# Designing a nanobody against a DUF3906 family protein

The target was a DUF3906 family protein from Bacillales.

Target sequence, possibly one domain of the protein: MSKQEELFLYRVQVKEETKGTMYIVVLAPSDEKAFAFAEQELERHMIVTPKVKEWLLLEKRRVHSGSGYVIDPTETE

Starting nanobody, numbered sequentially like the target: QVQLQESGGGSVQAGGSLKLSCAASGRLSSNRAMGWFRQAPGQDREFVATITWSGTRFYADSVKGRFTISRDNAKNTGYLQMNSLKPEDTAVYYCAARPWDGDPDSPEDDYWGQGTQVTVSS

Predicted starting complex, target first:
């Protein structure tokens, strides 16, 4: 194990049957942990078990001072 | 210790299809997701898709609608169906079987295959 664990900022998209499209941001050292954390965050957010068949990884960024992203709901790409 | 072996790579023209397979040498535990990653020359390894034991699928936005990940838990084998291939999909594709838990300190090892070349010509 290295002296310093590297973290990444992940942004994922999910379509849940009842709530529709949601976006989840997590910090994690790897892709698989990020997906597991995102599932946990969605479960924590919802009173009932979420019903989701697939997720999209939209963005992964290294974390350092000044890391961040803009959420622009008018962007259509 | 489990070993992963990819197969199904090769050369195709743009618009073509390939199906990749990843066979594990032994039984994978139910806490492991099977995933595909790719690396083009001079670039970092890029996430492509992951499927959990229970069948929940995760995709990179760049492959949504063109690639389908699946797995057969009884055979310890994962699959990546790649349709509508583009020259930008050219890369070495790696299979991985990695722990799927919420524990950031999980001690379990990642398993990785050796990679299979996919080349898409225009």
């Amino acid at each position: 194990m290295s002296k310093q664990e590297e973290l990444f900022l992940y942004r994922v998209q999910v379509k849940e049957e009842t709530k529709g499209t949601m976006y989840i941001v997590v910090l994690a050292p790897s892709d698989e942990k990020a997906f597991a954390f995102a599932e946990q965050e969605l479960e924590r957010h919802m009173i009932v078990t979420p019903k989701v068949k697939e997720w999209l990884l939209l963005e992964k960024r290294r974390v350092h001072s000044g890391s961040g992203y803009v959420i622009d709901p008018t962007e259509t790409e | 210790q489990v070993q992963l072996q990819e197969s199904g790579g090769g050369s195709v023209q743009a618009g073509g299809s390939l199906k990749l397979s990843c066979a594990a040498s032994g039984r994978l535990s139910s806490n492991r997701a099977m995933g595909w990653f790719r690396q083009a020359p001079g670039q970092d390894r890029e996430f492509v898709a992951t499927i959990t034991w229970s069948g929940t699928r995760f995709y990179a936005d760049s492959v949504k609608g063109r690639f389908t990940i699946s797995r057969d838990n009884a055979k310890n084998t994962g699959y990546l169906q790649m349709n509508s291939l583009k020259p930008e999909d050219t890369a070495v594709y790696y299979c991985a079987a990695r722990p799927w838990d919420g524990d950031p300190d999980s001690p379990e090892d990642d398993y990785w295959g050796q990679g299979t070349q996919v080349t898409v010509s225009s």

All structures and binding changes described here were computational predictions rather than experimental observations.

## CDR2 and the target's strand

The first variant carried Arg57→Tyr in CDR2, where the binder's arginine made backbone hydrogen bonds with target Lys53 and Trp55. This binder was predicted to underperform the starting design, which remained the template for further changes. No reliable pose emerged. Although these bonds belonged to the main chain, a bulky ring may have fitted poorly beside them.

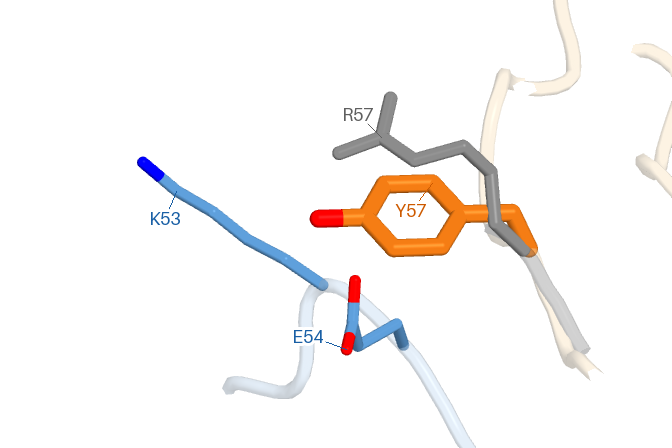
Arg57→Tyr is overlaid on the earlier pose near target Lys53 and Glu54, with the old side chain gray, the new one orange and target residues blue. The close-ups each come from a single predicted structure, whose polar contacts are dashed; the text goes by what most predictions agree on, which may be fewer bonds.

Arg57→Thr + Phe58→Tyr changed the same position and its neighbor, whose ring rested against target Phe35, Glu39 and Trp55. Predicted binding was reduced, and the template stayed. The pose was again uncertain, and either the shorter side chain or the added hydroxyl on the ring could have been responsible.

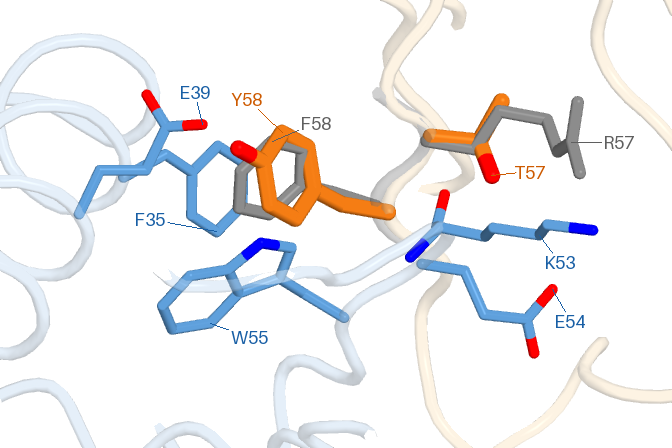
Arg57→Thr + Phe58→Tyr is overlaid on the earlier pose near target Phe35, Glu39, Lys53, Glu54 and Trp55.

Arg57→Leu offered another side chain at this backbone-bonded position. Introduced into the binder, it improved the predicted affinity, and the variant became the template. Leucine kept both backbone pairings and added packing against target Glu54. Its size probably suited the nonpolar stem of that glutamate better than a large ring or a short threonine did.

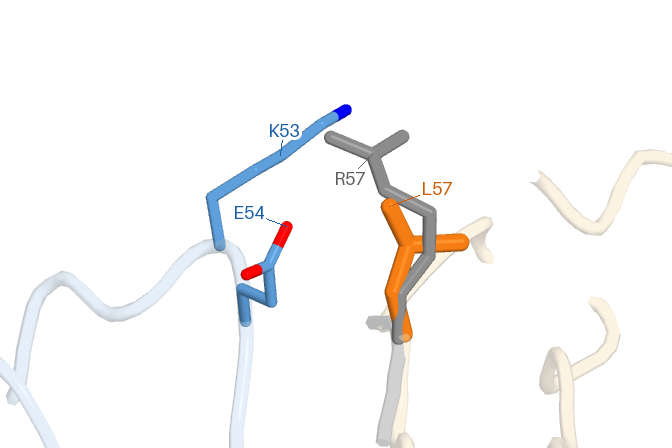
Arg57→Leu is shown with target Lys53 and Glu54.

## CDR3 and the target's helix

Arg98→His + Asp101→Asn altered two charged CDR3 residues. Arg98 packed against target Glu32 and formed a salt bridge with it, while Asp101 only grazed target Lys33 and Ala36. The variant was expected to bind far less tightly and was dropped. It could not be placed with confidence. Histidine is shorter than arginine and mostly neutral, so a lost salt bridge was plausible, though the asparagine may have contributed.

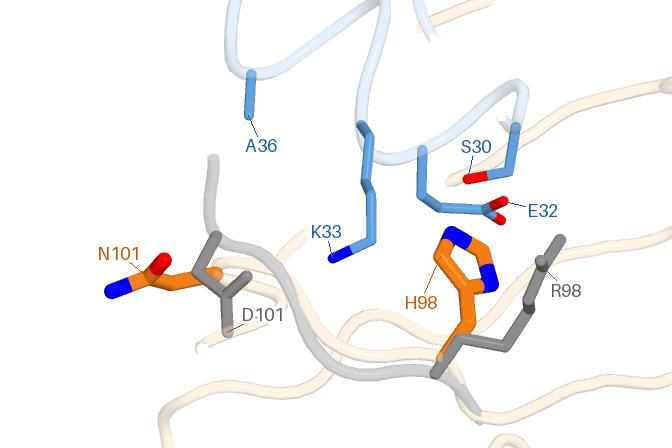
Arg98→His + Asp101→Asn is overlaid on the earlier pose near target Ser30, Glu32, Lys33 and Ala36.

Asp101→Glu + Pro104→Lys lengthened the aspartate and replaced a proline that brushed target Lys33 and Phe37. This binder bound much more weakly in the model and was set aside. Its pose was unresolved, but a new positive charge near target Lys33, or a looser loop without proline, could have explained the loss.

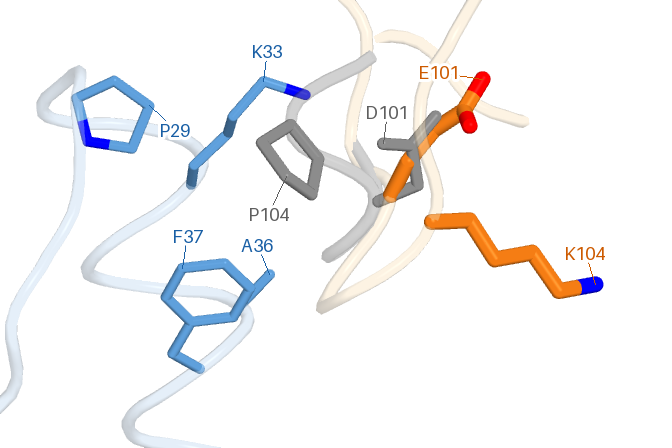
Asp101→Glu + Pro104→Lys is overlaid on the earlier pose near target Pro29, Lys33, Ala36 and Phe37.

## Contacts across both loops

Phe58→Leu + Ser106→Arg replaced the CDR2 ring lying on target Phe35, Glu39 and Trp55, along with a CDR3 serine at the fringe of target Lys33. There was reason to expect far weaker binding, so the template stood. No dependable pose was found. Leucine may have covered the aromatic patch poorly, and arginine may have repelled the target's lysine.

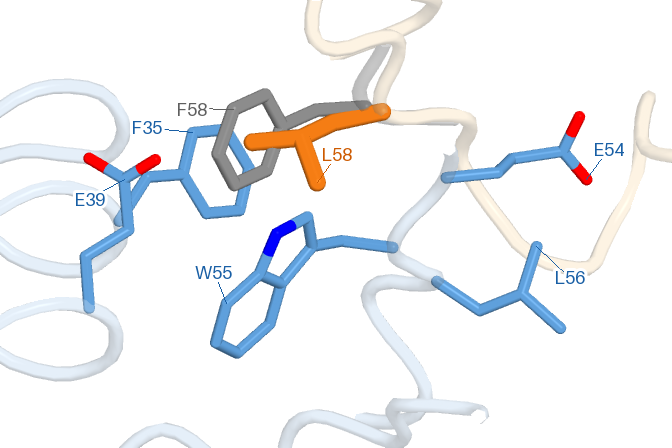
Phe58→Leu is overlaid on the earlier pose near target Phe35, Glu39, Glu54, Trp55 and Leu56.

Next came Tyr59→Lys + Trp100→Met. The binder's Tyr59 lay against target Glu54 and made backbone hydrogen bonds with target Trp55 and Leu57. Its Trp100 packed on target Glu32 and Phe35 and hydrogen-bonded to Glu39. The binder bearing this pair was predicted to outperform the template and took its place.

Lys59 preserved the tyrosine's contacts and added a salt bridge to target Glu54. Met100 gave up the hydrogen bond but lay against target Glu32, Phe35 and Ala36, and binder Thr50 gained contact with target Phe35. Charge pairing and a flexible hydrophobic side chain could both have helped, but neither was tested alone.

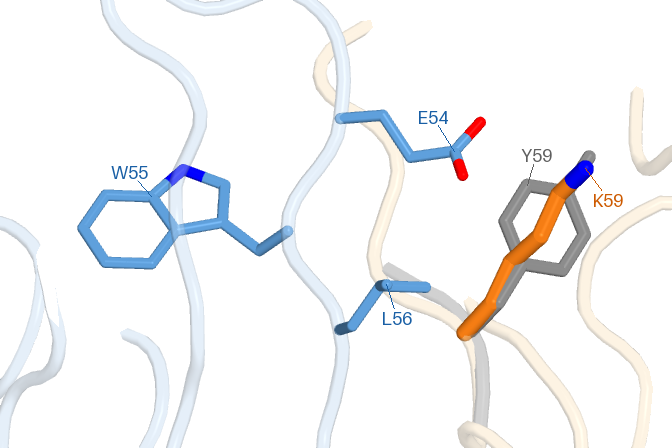
Tyr59→Lys is shown with target Glu54, Trp55 and Leu56.

Met100→Ile + Pro104→Asp changed that methionine and the proline, which now lightly touched target Glu5 and Lys33. Computed binding was reduced, and neither replacement was kept. Ile100 packed only on target Glu32, while Asp104 merely skimmed target Lys33 without forming a salt bridge. Lost coverage of the helix was a likely cost.

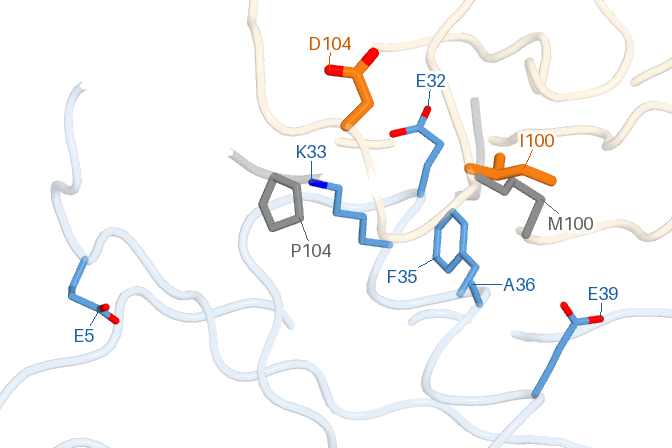
Met100→Ile + Pro104→Asp is shown with target Glu5, Glu32, Lys33, Phe35, Ala36 and Glu39.

Met100→Ile + Gly102→Val combined the same methionine replacement with a change at a glycine that grazed target Lys33. The pair compromised the predicted affinity, leaving the template in place. Val102 reached target Phe37, but this apparently did not offset Ile100's loss of contact with target Phe35 and Ala36.

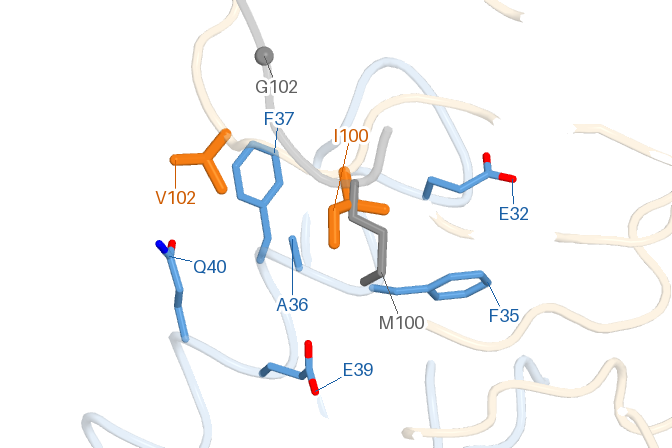
Met100→Ile + Gly102→Val is shown with target Glu32, Phe35, Ala36, Phe37, Glu39 and Gln40.

## CDR2 between helix and strand

Phe58→Ser, on its own, replaced the ring spanning target Phe35 and Glu39 in the helix and Trp55 in the strand. The variant was expected to bind far less tightly and was discarded. It had no convincing pose. This single change showed that the position mattered, presumably because a small polar side chain could not cover the target's two aromatic rings.

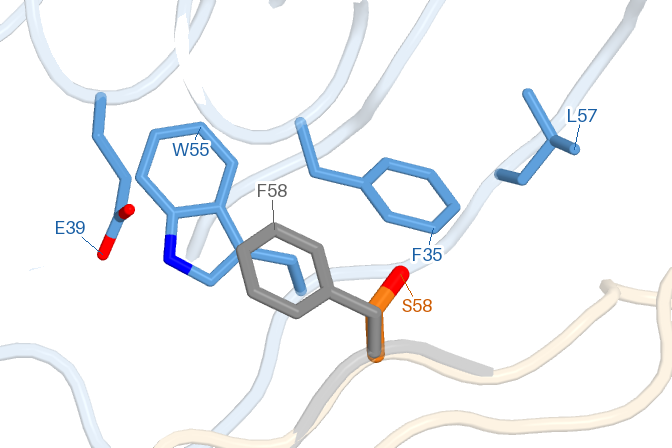
Phe58→Ser is overlaid on the earlier pose near target Phe35, Glu39, Trp55 and Leu57.

Thr56→Arg + Phe58→Leu changed the ring together with a threonine in marginal contact with target Glu39, Lys53 and Trp55. This binder bound much more weakly in the model, and the template was retained. The pose was unreliable. The result fitted a need for phenylalanine, although the arginine's share was unknown.

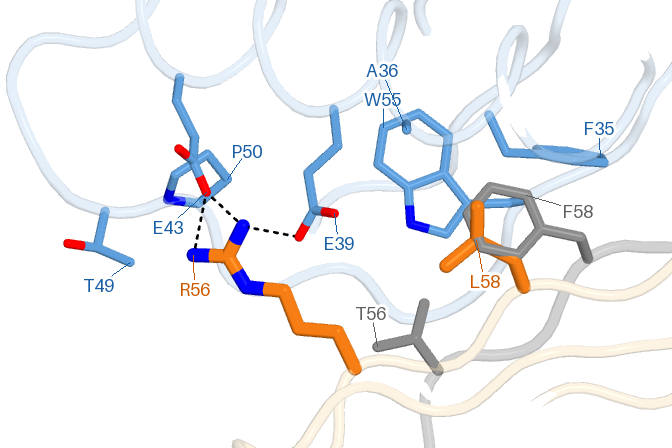
Thr56→Arg + Phe58→Leu is shown with target Phe35, Ala36, Glu39, Glu43, Thr49, Pro50 and Trp55.

Thr56→Ile + Gly102→Val enlarged two peripheral residues, the same threonine and the glycine beside target Lys33. There was reason to expect neither stronger nor weaker binding, and the template stayed. Ile56 packed against target Lys53 and Val102 against target Phe37, yet these extra contacts brought no clear predicted gain.

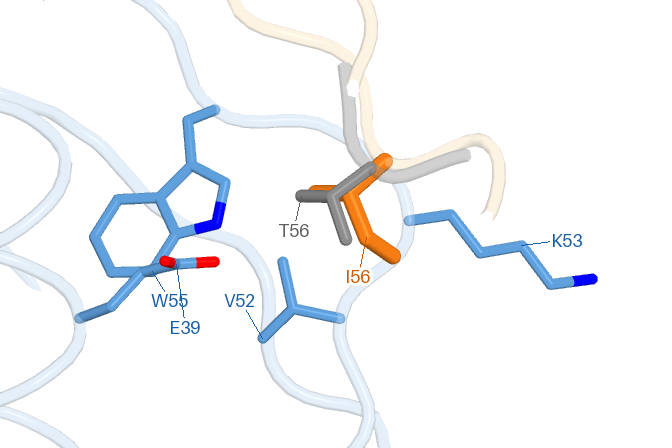
Thr56→Ile is shown with target Glu39, Val52, Lys53 and Trp55.

Thr52→Lys + Thr56→Ile paired that isoleucine with a change at binder Thr52, which had no consistent contact with the target. This binder was predicted to outperform the template by a large margin and replaced it.

Lys52 formed a salt bridge with target Glu39, while Ile56 touched the target only lightly. In CDR3, Asp101 gained a salt bridge and Asp103 a backbone hydrogen bond, both to target Lys33, although binder Lys59 lost its salt bridge to target Glu54. The new lysine seemed the likelier driver, since Ile56 had brought no gain alongside Val102, but it was never isolated.

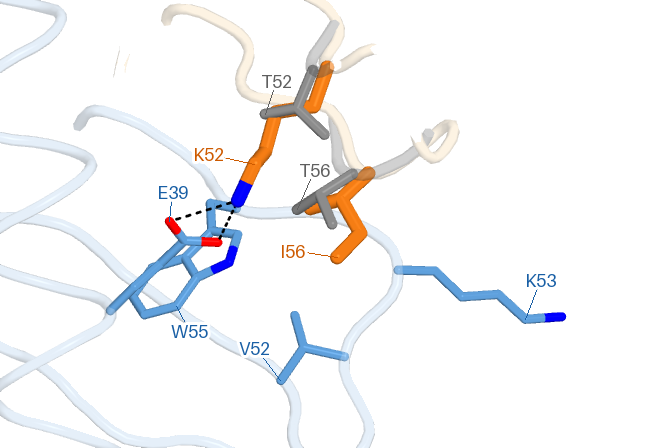
Thr52→Lys + Thr56→Ile is shown with target Glu39, Val52, Lys53 and Trp55.

## Side chains facing the helix

Met100→Ile + Gly102→Val was then applied to this template, where Met100 still lay on target Glu32, Phe35 and Ala36, and Gly102 brushed target Ala36, Phe37 and Gln40. Predicted binding was essentially unchanged, and the pair was not adopted. Ile100 retained target Glu32 and Phe35, while Val102 packed against all three of the glycine's neighbors. That broader contact may have compensated for the isoleucine in this setting.

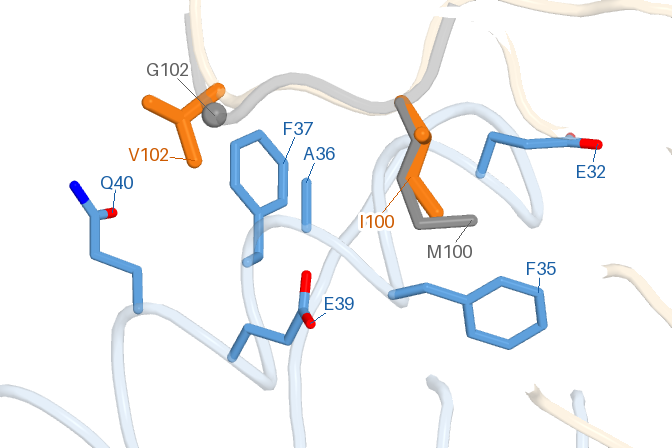
Met100→Ile + Gly102→Val is shown with target Glu32, Phe35, Ala36, Phe37, Glu39 and Gln40.

Met100→Ile + Pro107→Ser changed the methionine and a proline with no lasting target contact. These replacements compromised the predicted affinity and were not carried forward. Ile100 lost target Ala36, and Ser107 gained no contact. Binder Asp101 and Asp103 also lost their bonds to target Lys33, suggesting a shift in the loop.

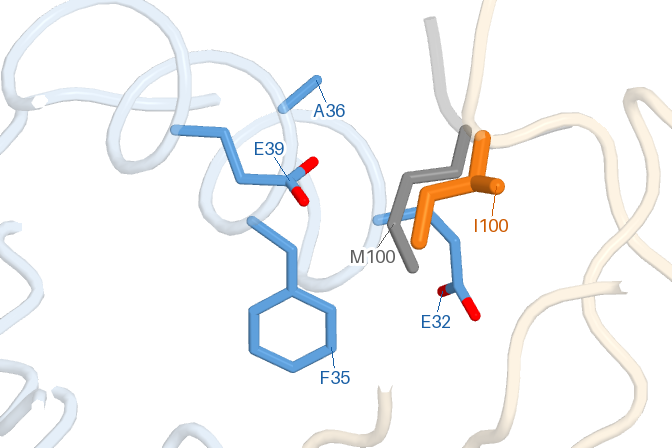
Met100→Ile is shown with target Glu32, Phe35, Ala36 and Glu39.

Met100→Ile alone isolated the side chain lying on target Glu32, Phe35 and Ala36. The variant was expected to bind less tightly, so methionine stayed. Isoleucine only skimmed target Glu32 and Ala36, and both bonds to target Lys33 disappeared again. Shorter and branched near the backbone, it probably followed the helix surface less well.

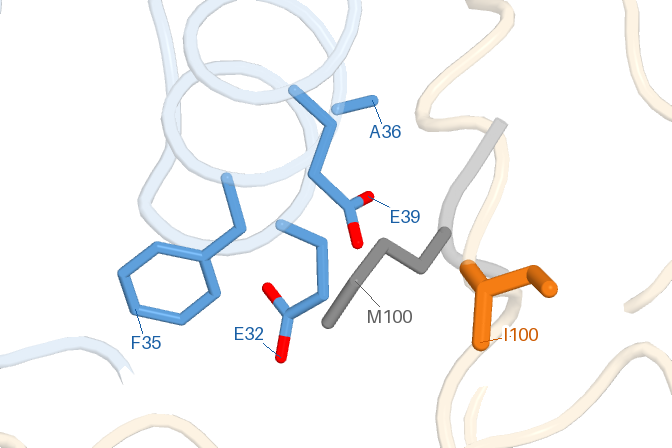
Met100→Ile is shown with target Glu32, Phe35, Ala36 and Glu39.

Thr50→Met + Phe58→Ile changed two CDR2 residues resting on target Phe35, with Phe58 also contacting target Glu39 and Trp55. This binder bound much more weakly in the model and was dropped. No trustworthy pose resulted. Loss of the ring was again a likely cause, though methionine might also have crowded the site.

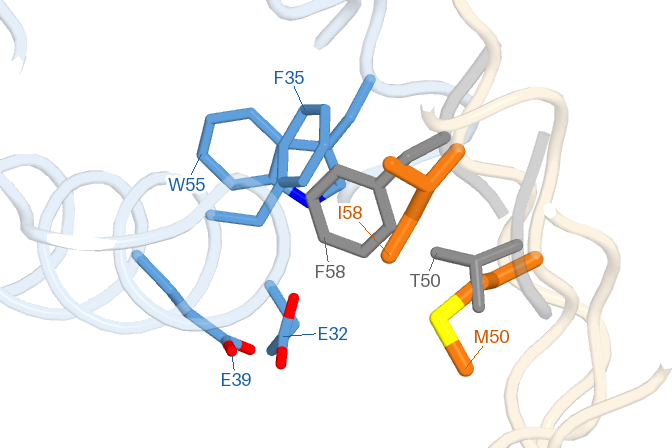
Thr50→Met + Phe58→Ile is shown with target Glu32, Phe35, Glu39 and Trp55.

## What the target asked of a binder

The best design carried Thr52→Lys + Thr56→Ile + Arg57→Leu + Tyr59→Lys + Trp100→Met. It was predicted to bind far better than the starting nanobody, with a confidently modelled interface.

Final sequence: QVQLQESGGGSVQAGGSLKLSCAASGRLSSNRAMGWFRQAPGQDREFVATIKWSGILFKADSVKGRFTISRDNAKNTGYLQMNSLKPEDTAVYYCAARPMDGDPDSPEDDYWGQGTQVTVSS

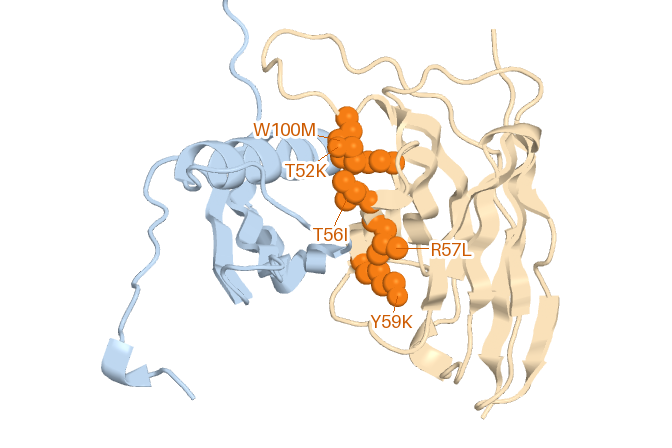
The final complex is shown with the target pale blue, the binder pale orange and the side chains that differ from the start as orange spheres.

Along the target's strand, the predictions favored backbone pairing through binder positions 57 and 59, with leucine at 57 covering target Glu54. The framework extended this surface: binder Phe47 packed on target Asp31, Phe35 and Leu57, Asp61 paired with the backbone of target Leu57, and Lys64 rested on target Leu56. None of these three was varied.

At the center, the predictions favored phenylalanine at binder position 58, against target Phe35 and Trp55, and flexible methionine at 100, along the helix. Complementary charges surrounded them, with binder Lys52 meeting target Glu39, Arg98 meeting target Glu32, and Asp101 meeting target Lys33, which also hydrogen-bonded to binder Asp103.

The predictions argued against replacing binder Phe58, since every variant that did so fared worse, and against tyrosine at 57 or isoleucine alone at 100. Removing the charges at 98 and 101 or adding positive ones near target Lys33 also looked unfavorable, though these changes were tested only in pairs.